Q: The target is Mini-ribonuclease 3 from Tissierellia: MITDEVYQMDVLNLAFLGDAVYELLVREMISTKNTRVNELHKEAIHFVSANSQCADLDVIWEDLDEREQTIVKRARNKRLHAPKHTKPQVYTLATGFEALFGALYLSGEKERIAGLFEKIKENKYGNNR

The starting minibinder is: GSSDEDKEIFAELSELEIEFAVELARAMSKAGKEDSPENRELLRRLARFIEEFEKLKAKAYGSGDLEKYLEDLKKLYEDLIKLIEAAS

The two are predicted to dock like this:
Amino acid sequence: MITDEVYQMDVLNLAFLGDAVYELLVREMISTKNTRVNELHKEAIHFVSANSQCADLDVIWEDLDEREQTIVKRARNKRLHAPKHTKPQVYTLATGFEALFGALYLSGEKERIAGLFEKIKENKYGNNR
Amino acid sequence: GSSDEDKEIFAELSELEIEFAVELARAMSKAGKEDSPENRELLRRLARFIEEFEKLKAKAYGSGDLEKYLEDLKKLYEDLIKLIEAAS
């Protein structure tokens, strides 16, 4: 797919892919800490929560270019049915976060993905701001 | 040792989950470009693949059986590719 076509895709389809992409990034990060593989899955769940992704979106927001920010804004403008006990705004922002990573992956932007994820990791484990 | 075998299964699962999601997202994008009875039926069938994938993931989370998850996901992926090829 060419990049322009990717950025025109439905954000829910992009978020479905982005969920898998982001989970891989988290699992790779956790695995470098000598965690057993069957425990990696259980630990990754806590990093891929809607609340965590919403917070991580805030961390990277100013690094995003206009097209990348537009993906997130499109997700905010959709009427999404949040799971029980998840605030609709948090769910919508988390969906946009996933859609961003889905779009970057389909566009072949692996270095961009790595750069954004490094900033997220630095915020969580490095200087703590 | 067993740690190496677990890492191989996990890596294979991660690659397959990504490949499945890519092919599904691309197929849904293509089918959504034009409204037709054929594309609406294809989108409905693709949505069932999303449902089945989520069921397999939930079952694997509950059991911890990564080998079974990998086996089942391979079969689901093969079925997805057959659907996409038949629709092309």
């Amino acid at each position: 797919m060419i990049t322009d076509e990717v950025y025109q895709m439905d954000v829910l389809n992009l978020a479905f892919l982005g969920d898998a992409v982001y989970e891989l990034l988290v699992r790779e990060m956790i695995s470098t800490k000598n965690t057993r593989v069957n425990e990696l899955h259980k630990e990754a769940i806590h990093f891929v929560s809607a609340n965590s992704q919403c917070a991580d979106l805030d961390v990277i927001w100013e690094d995003l270019d206009e097209r990348e920010q537009t993906i997130v804004k499109r997700a905010r403008n959709k009427r999404l049915h949040a799971p029980k006990h998840t605030k609709p705004q948090v769910y919508t922002l988390a969906t946009g976060f996933e859609a961003l990573f889905g779009a970057l992956y389909l566009s072949g932007e692996k270095e961009r993905i790595a750069g954004l994820f490094e900033k997220i990791k630095e915020n969580k484990y490095g200087n703590n701001r | 040792g067993s740690s190496d075998e677990d890492k191989e299964i996990f890596a294979e699962l991660s690659e397959l989950e990504i490949e499945f999601a890519v092919e599904l997202a691309r197929a849904m994008s293509k089918a959504g470009k034009e409204d037709s009875p054929e594309n609406r039926e294809l989108l409905r069938r693709l949505a069932r693949f999303i449902e089945e994938f989520e069921k397999l993931k939930a079952k694997a989370y509950g059991s911890g059986d990564l080998e079974k998850y990998l086996e089942d996901l391979k079969k689901l992926y093969e079925d997805l590719i057959k659907l996409i090829e038949a629709a092309s």

Where do they meet?

A: Binder helix 1 lies along a mostly helical site, from target V37 and R27, past the hydrophobic L24, A20, L17 and F16, to N13 and M9. Helix 2 also covers target F16. All structures and binding effects here are computed, not measured.

Q: Binder S29, in helix 1, rests against target M9. What is the expected affinity change for S29->N?

A: A predicted increase, so this variant becomes the baseline, the design to beat. N29 still touches M9, and no new contact explains the gain.

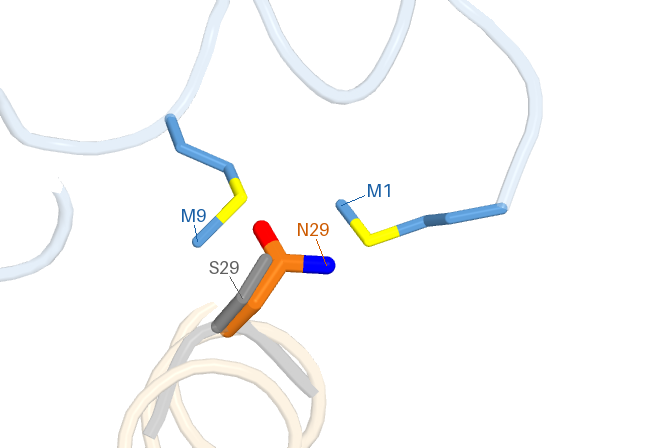
S29->N near target M1 and M9, with the old side chain gray, the new one orange and target residues blue. The close-ups each come from a single predicted structure, whose polar contacts are dashed; the text follows the consensus of the predictions, so the two can differ.

Q: G32, in the same helix, has no steady target contact. Does G32->Q weaken the interaction?

A: No, it is predicted to tighten, and Q32 joins the baseline. Its amide hydrogen-bonds to target N13, which glycine has no side chain to reach. Glutamine may also steady the helix.

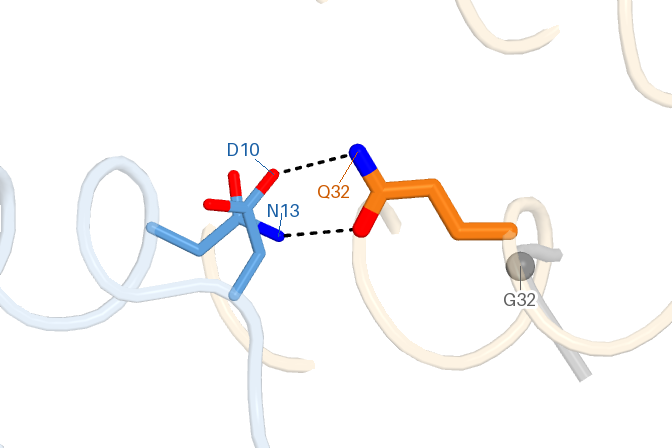
G32->Q beside target D10 and N13.

Q: Binder S14 hydrogen-bonds to target R27. Does S14->T compromise binding relative to the baseline?

A: Yes, in the prediction. T14 leans on target L24 and gives up the hydrogen bond, apparently a poor trade.

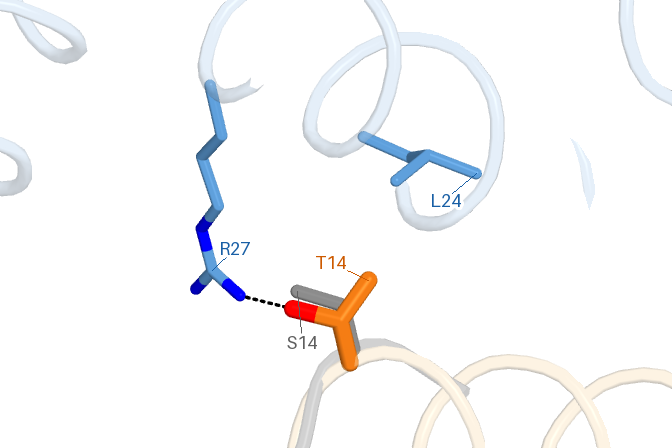
S14->T with target L24 and R27.

Q: Binder Q32 bonds to target N13. Assuming Q32->W were built, would it beat the baseline?

A: Probably not; it is predicted to fall far short. No reliable binding arrangement emerges, so one can only suspect that the bulky ring fits poorly where a flexible amide works.

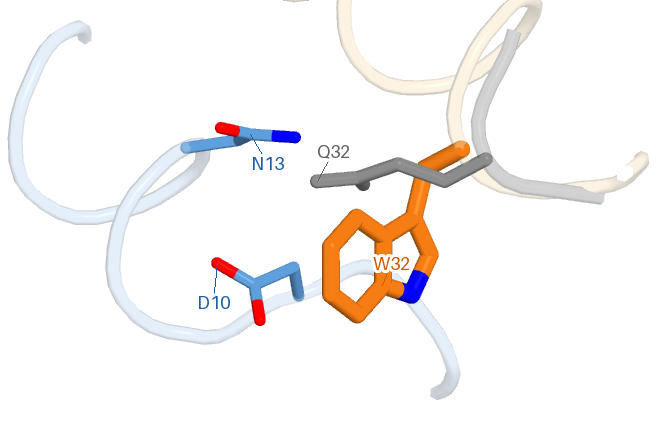
Q32->W near target D10 and N13.

Q: Binder A21, midway along helix 1, sits against target F16 and L17. How would you rate A21->L?

A: Very harmful, by the prediction. L21 touches only L17, binder F20 and L24 lose target F16, and binder K57 loses its salt bridge to target D19. Leucine probably wedges the surfaces apart.

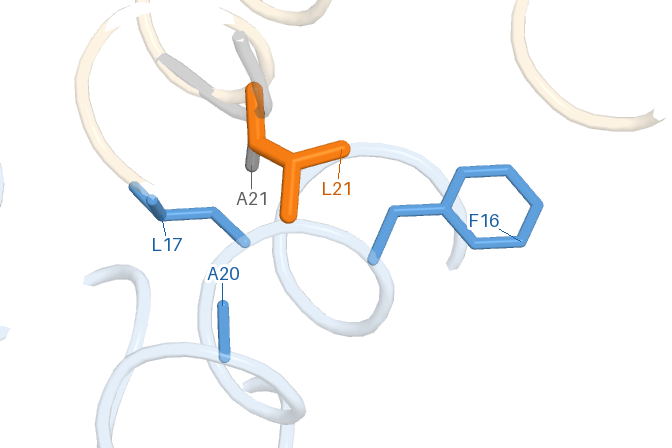
A21->L among target F16, L17 and A20.

Q: Binder S14 bonds to target R27, A21 meets target F16 and L17, and A25 meets target N13. Is S14->G + A21->V + A25->D worth it?

A: Probably not; a large fall in binding is predicted. G14 loses the bond, D25 stays on N13, and V21 adds target A20. Binder F20 comes off F16, and binder V22 off target Y105 and L106. Crowding is plausible, but the blame cannot be divided.

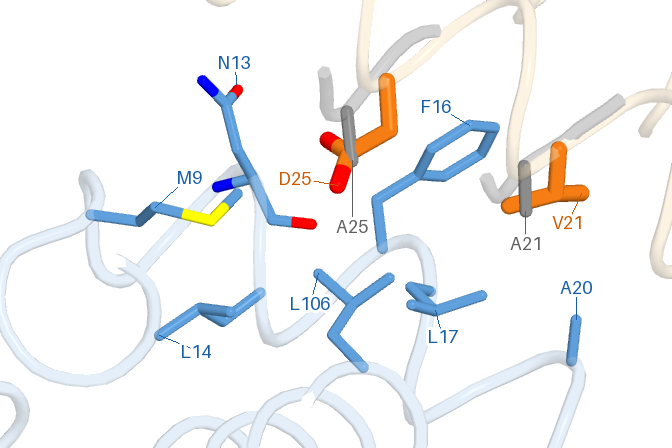
A21->V and A25->D amid target residues including N13, F16, L17 and A20.

Q: Binder K7 grazes target N34 and V37, while A25 and M28 touch target N13. What change is expected from K7->M + A25->G + M28->F?

A: A large predicted decrease. F28 keeps N13, but M7 only brushes target S31, and G25 target M9. Glycine may loosen both packing and helix, though its effect isn't isolated.

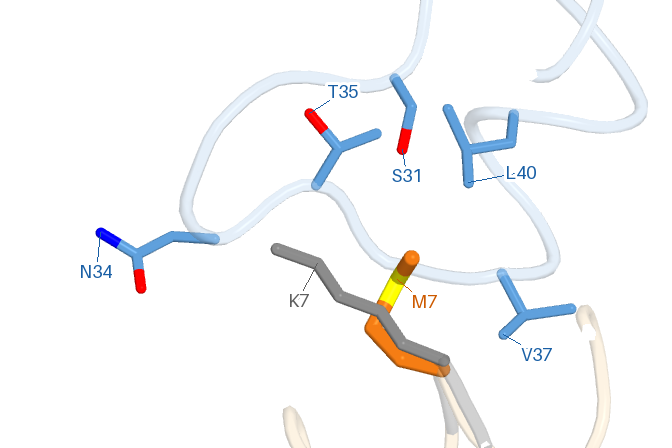
K7->M near target S31, N34, T35, V37 and L40.

Q: Binder E17, in helix 1, forms a salt bridge with target R27. Does E17->D weaken the interaction?

A: Yes, it is modelled as weaker. The bridge survives, but the shorter side chain puts its negative charge near target E23, where repulsion is likely. Binder Y61 also switches its hydrogen bond from R27 to E23.

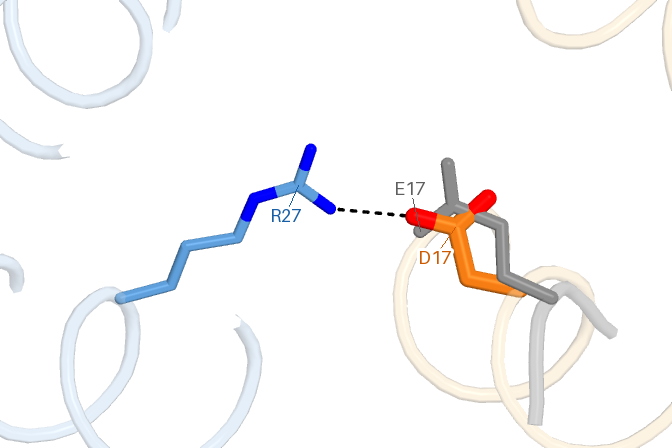
E17->D with target R27.

Q: Binder A21 touches target F16 and L17, and M28 touches target N13. Y61, in helix 2, bonds to target R27 and rests on H41. Does A21->V + M28->I + Y61->P compromise binding?

A: Yes, severely, in the prediction. V21 adds target A20 and I28 keeps N13, but P61 has no steady contact. Binder F20 again loses F16, as with every enlargement of A21, which suggests crowding. Proline could also disrupt the helix, so the cause remains uncertain.

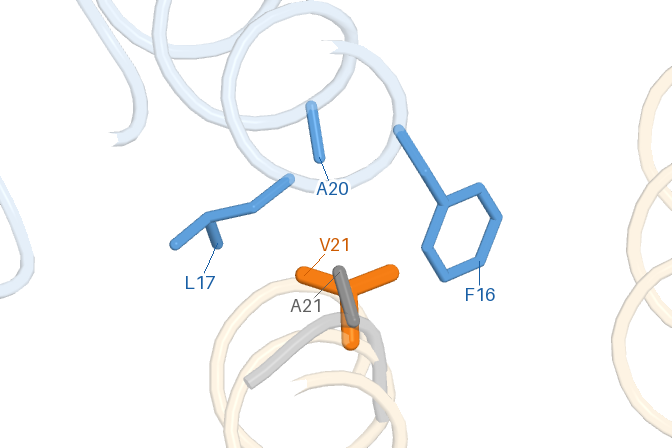
A21->V against target F16, L17 and A20.

Q: Binder E17 pairs with target R27. Would E17->R, if built, beat the baseline?

A: Probably not; it is expected to fall short. R17 bridges to target D19 and E23 and touches A20, but the R27 pairing goes. Binder F10 and I18 also lose target L40 and L24, respectively. Glutamate's length and charge together seem to fit better.

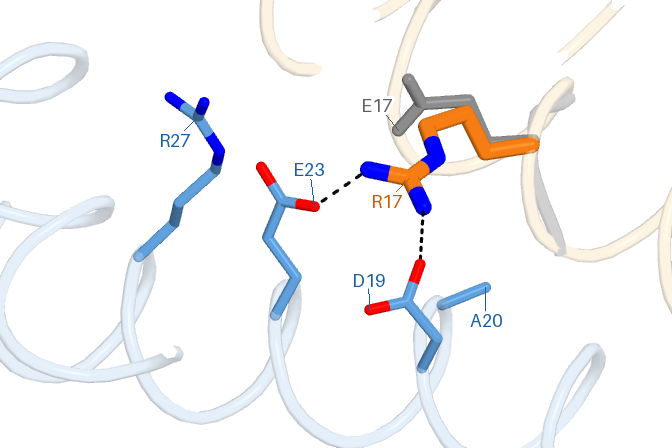
E17->R among target D19, A20, E23 and R27.

Q: Binder Y61 bonds to target R27 and lies against H41. How does Y61->L rate?

A: Most likely neutral for predicted binding, so the baseline keeps tyrosine. L61 loses the bond but touches target H41 and I45. Either the packing compensates or the bond matters little.

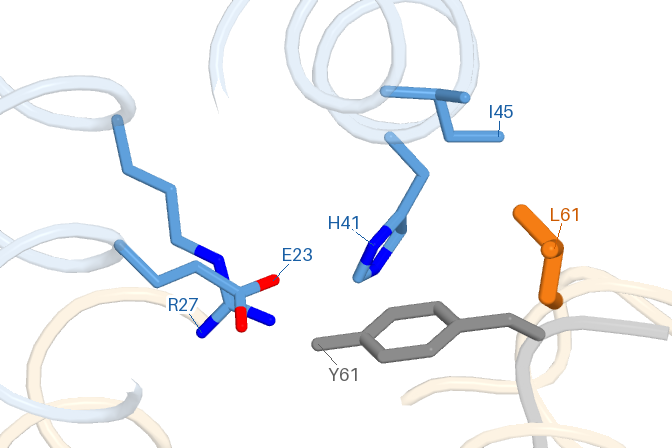
Y61->L with target E23, R27, H41 and I45.

Q: Binder F53, in helix 2, presses on target F16. Is F53->L worth making?

A: Probably not; binding is predicted to fall. L53 still reaches F16, but presumably covers its ring less well than another aromatic ring does.

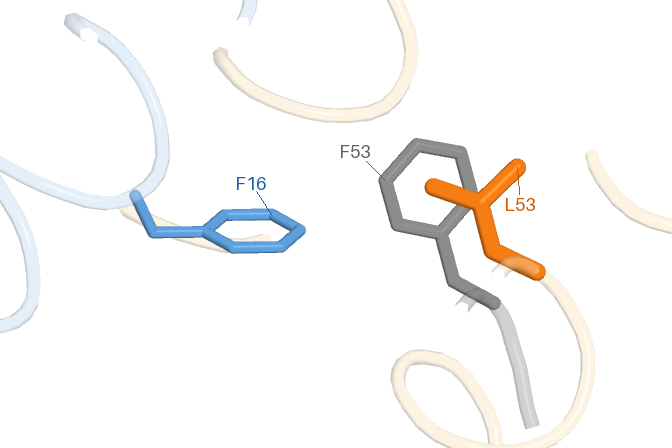
F53->L against target F16.

Q: Binder I18 contacts target A20, L24 and Y105, A25 contacts target N13, and L66, in helix 3, contacts target V37. What should I expect from I18->E + A25->L + L66->I?

A: A large decrease in predicted affinity, with no trustworthy placement of the binder. A charge in a hydrophobic patch or extra bulk at position 25 could be responsible, but neither is tested alone.

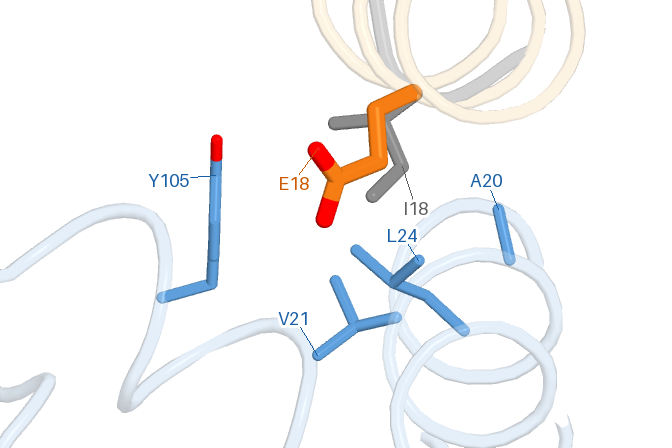
I18->E, laid onto the earlier design's pose, near target A20, V21, L24 and Y105.

Q: In helix 1, F10 touches target R27 and L40, A11 has no steady contact, and I18 meets target A20, L24 and Y105. Does F10->I + A11->I + I18->V weaken the interaction?

A: No, it is predicted to tighten, and all three enter the baseline. I10 keeps R27, I11 lies against target R27, E28 and S31, and V18 adds target V21. Binder K7 now touches L40 and hydrogen-bonds to the backbone of target K33 and T35. The helix may seat more snugly, though no single replacement can take the credit.

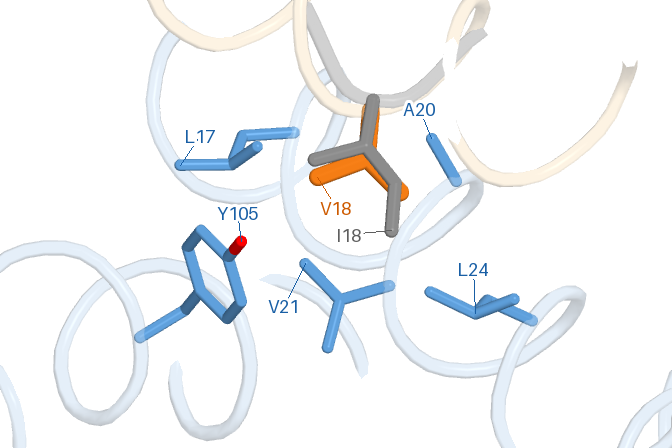
I18->V among target L17, A20, V21, L24 and Y105.

Q: G62, in binder helix 2, makes no lasting target contact. Does G62->E compromise binding?

A: No, it is predicted to match the baseline, which stays unchanged. E62 finds no partner either, probably explaining the tie.

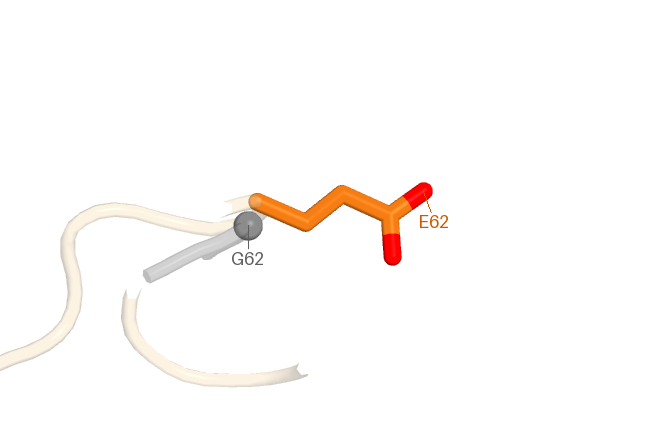
G62->E, with no target residue close enough to draw.

Q: The binder's own L24, in helix 1, touches target F16. Would L24->I beat the baseline?

A: Probably not; they are predicted to be even, so leucine stays. I24 keeps the contact, suggesting that either hydrophobic shape serves.

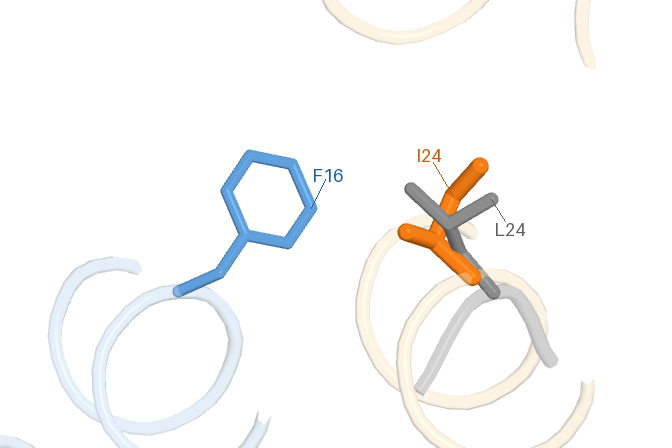
Binder L24->I beside target F16.

Q: Binder D6 touches target V37, while E51 and, by now, Y61 have no steady contact. How would you rate D6->E + E51->A + Y61->M?

A: Neutral in the prediction, and not carried forward. E6 keeps V37, while A51 and M61 stay unengaged, so little changes at the interface.

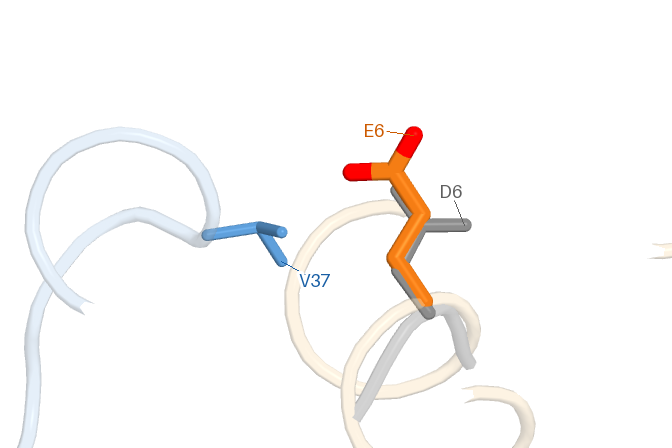
D6->E next to target V37.

Q: With binder D6 resting on target V37, is D6->E alone worth it?

A: Not for binding; no change is expected, and D6 stays. Glutamate makes the same contact, and valine offers neither acid a charge to pair with.

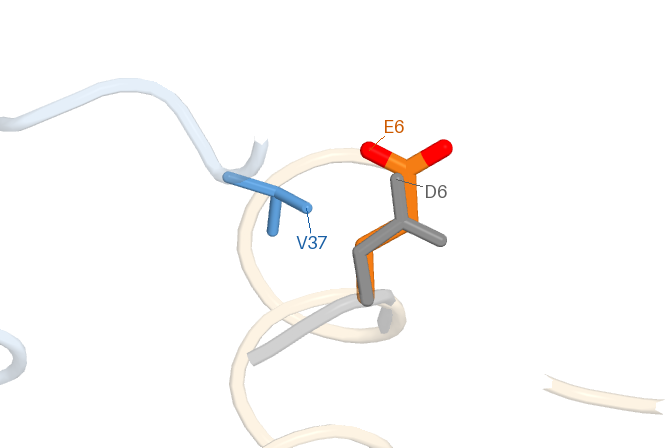
D6->E with target V37.

Q: Which design is best overall?

A: The one carrying S29->N + G32->Q + F10->I + A11->I + I18->V. It is predicted to bind far better than the start, with a confidently modelled interface. Its sequence is: GSSDEDKEIIIELSELEVEFAVELARAMNKAQKEDSPENRELLRRLARFIEEFEKLKAKAYGSGDLEKYLEDLKKLYEDLIKLIEAAS

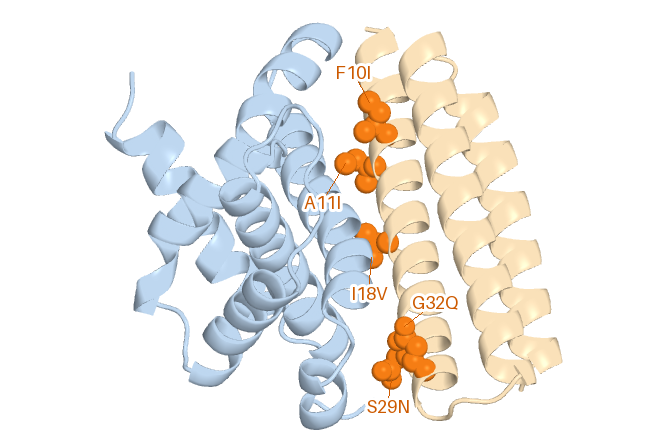
The final complex, with the target pale blue, the binder pale orange and side chains that differ from the start as orange spheres.

Q: What does this target want from a binder?

A: The predictions favor a close-fitting hydrophobic center. Target F16 is surrounded by binder F20, A21, L24, I50 and F53, with position 21 best kept small and 53 aromatic. Binder V18 and V22 cover the patch around target L17, V21 and Y105. I10 and I11, favored as a set with V18, lie against target R27.

Around that center, they favor polar side chains of suitable reach: binder Q32 for target N13, N29 beside target M9, S14 and E17 near target R27, K7 for the backbone of target K33 and T35, and K57 for target D19. Binder positions 6, 24, 61 and 62 tolerate some change without predicted gain.

They argue against bulk at 21, tryptophan at 32, threonine at 14, and shortening or reversing the charge of E17. Replacing A25 or putting an acid at 18 also looks risky, though that evidence comes only from combined replacements.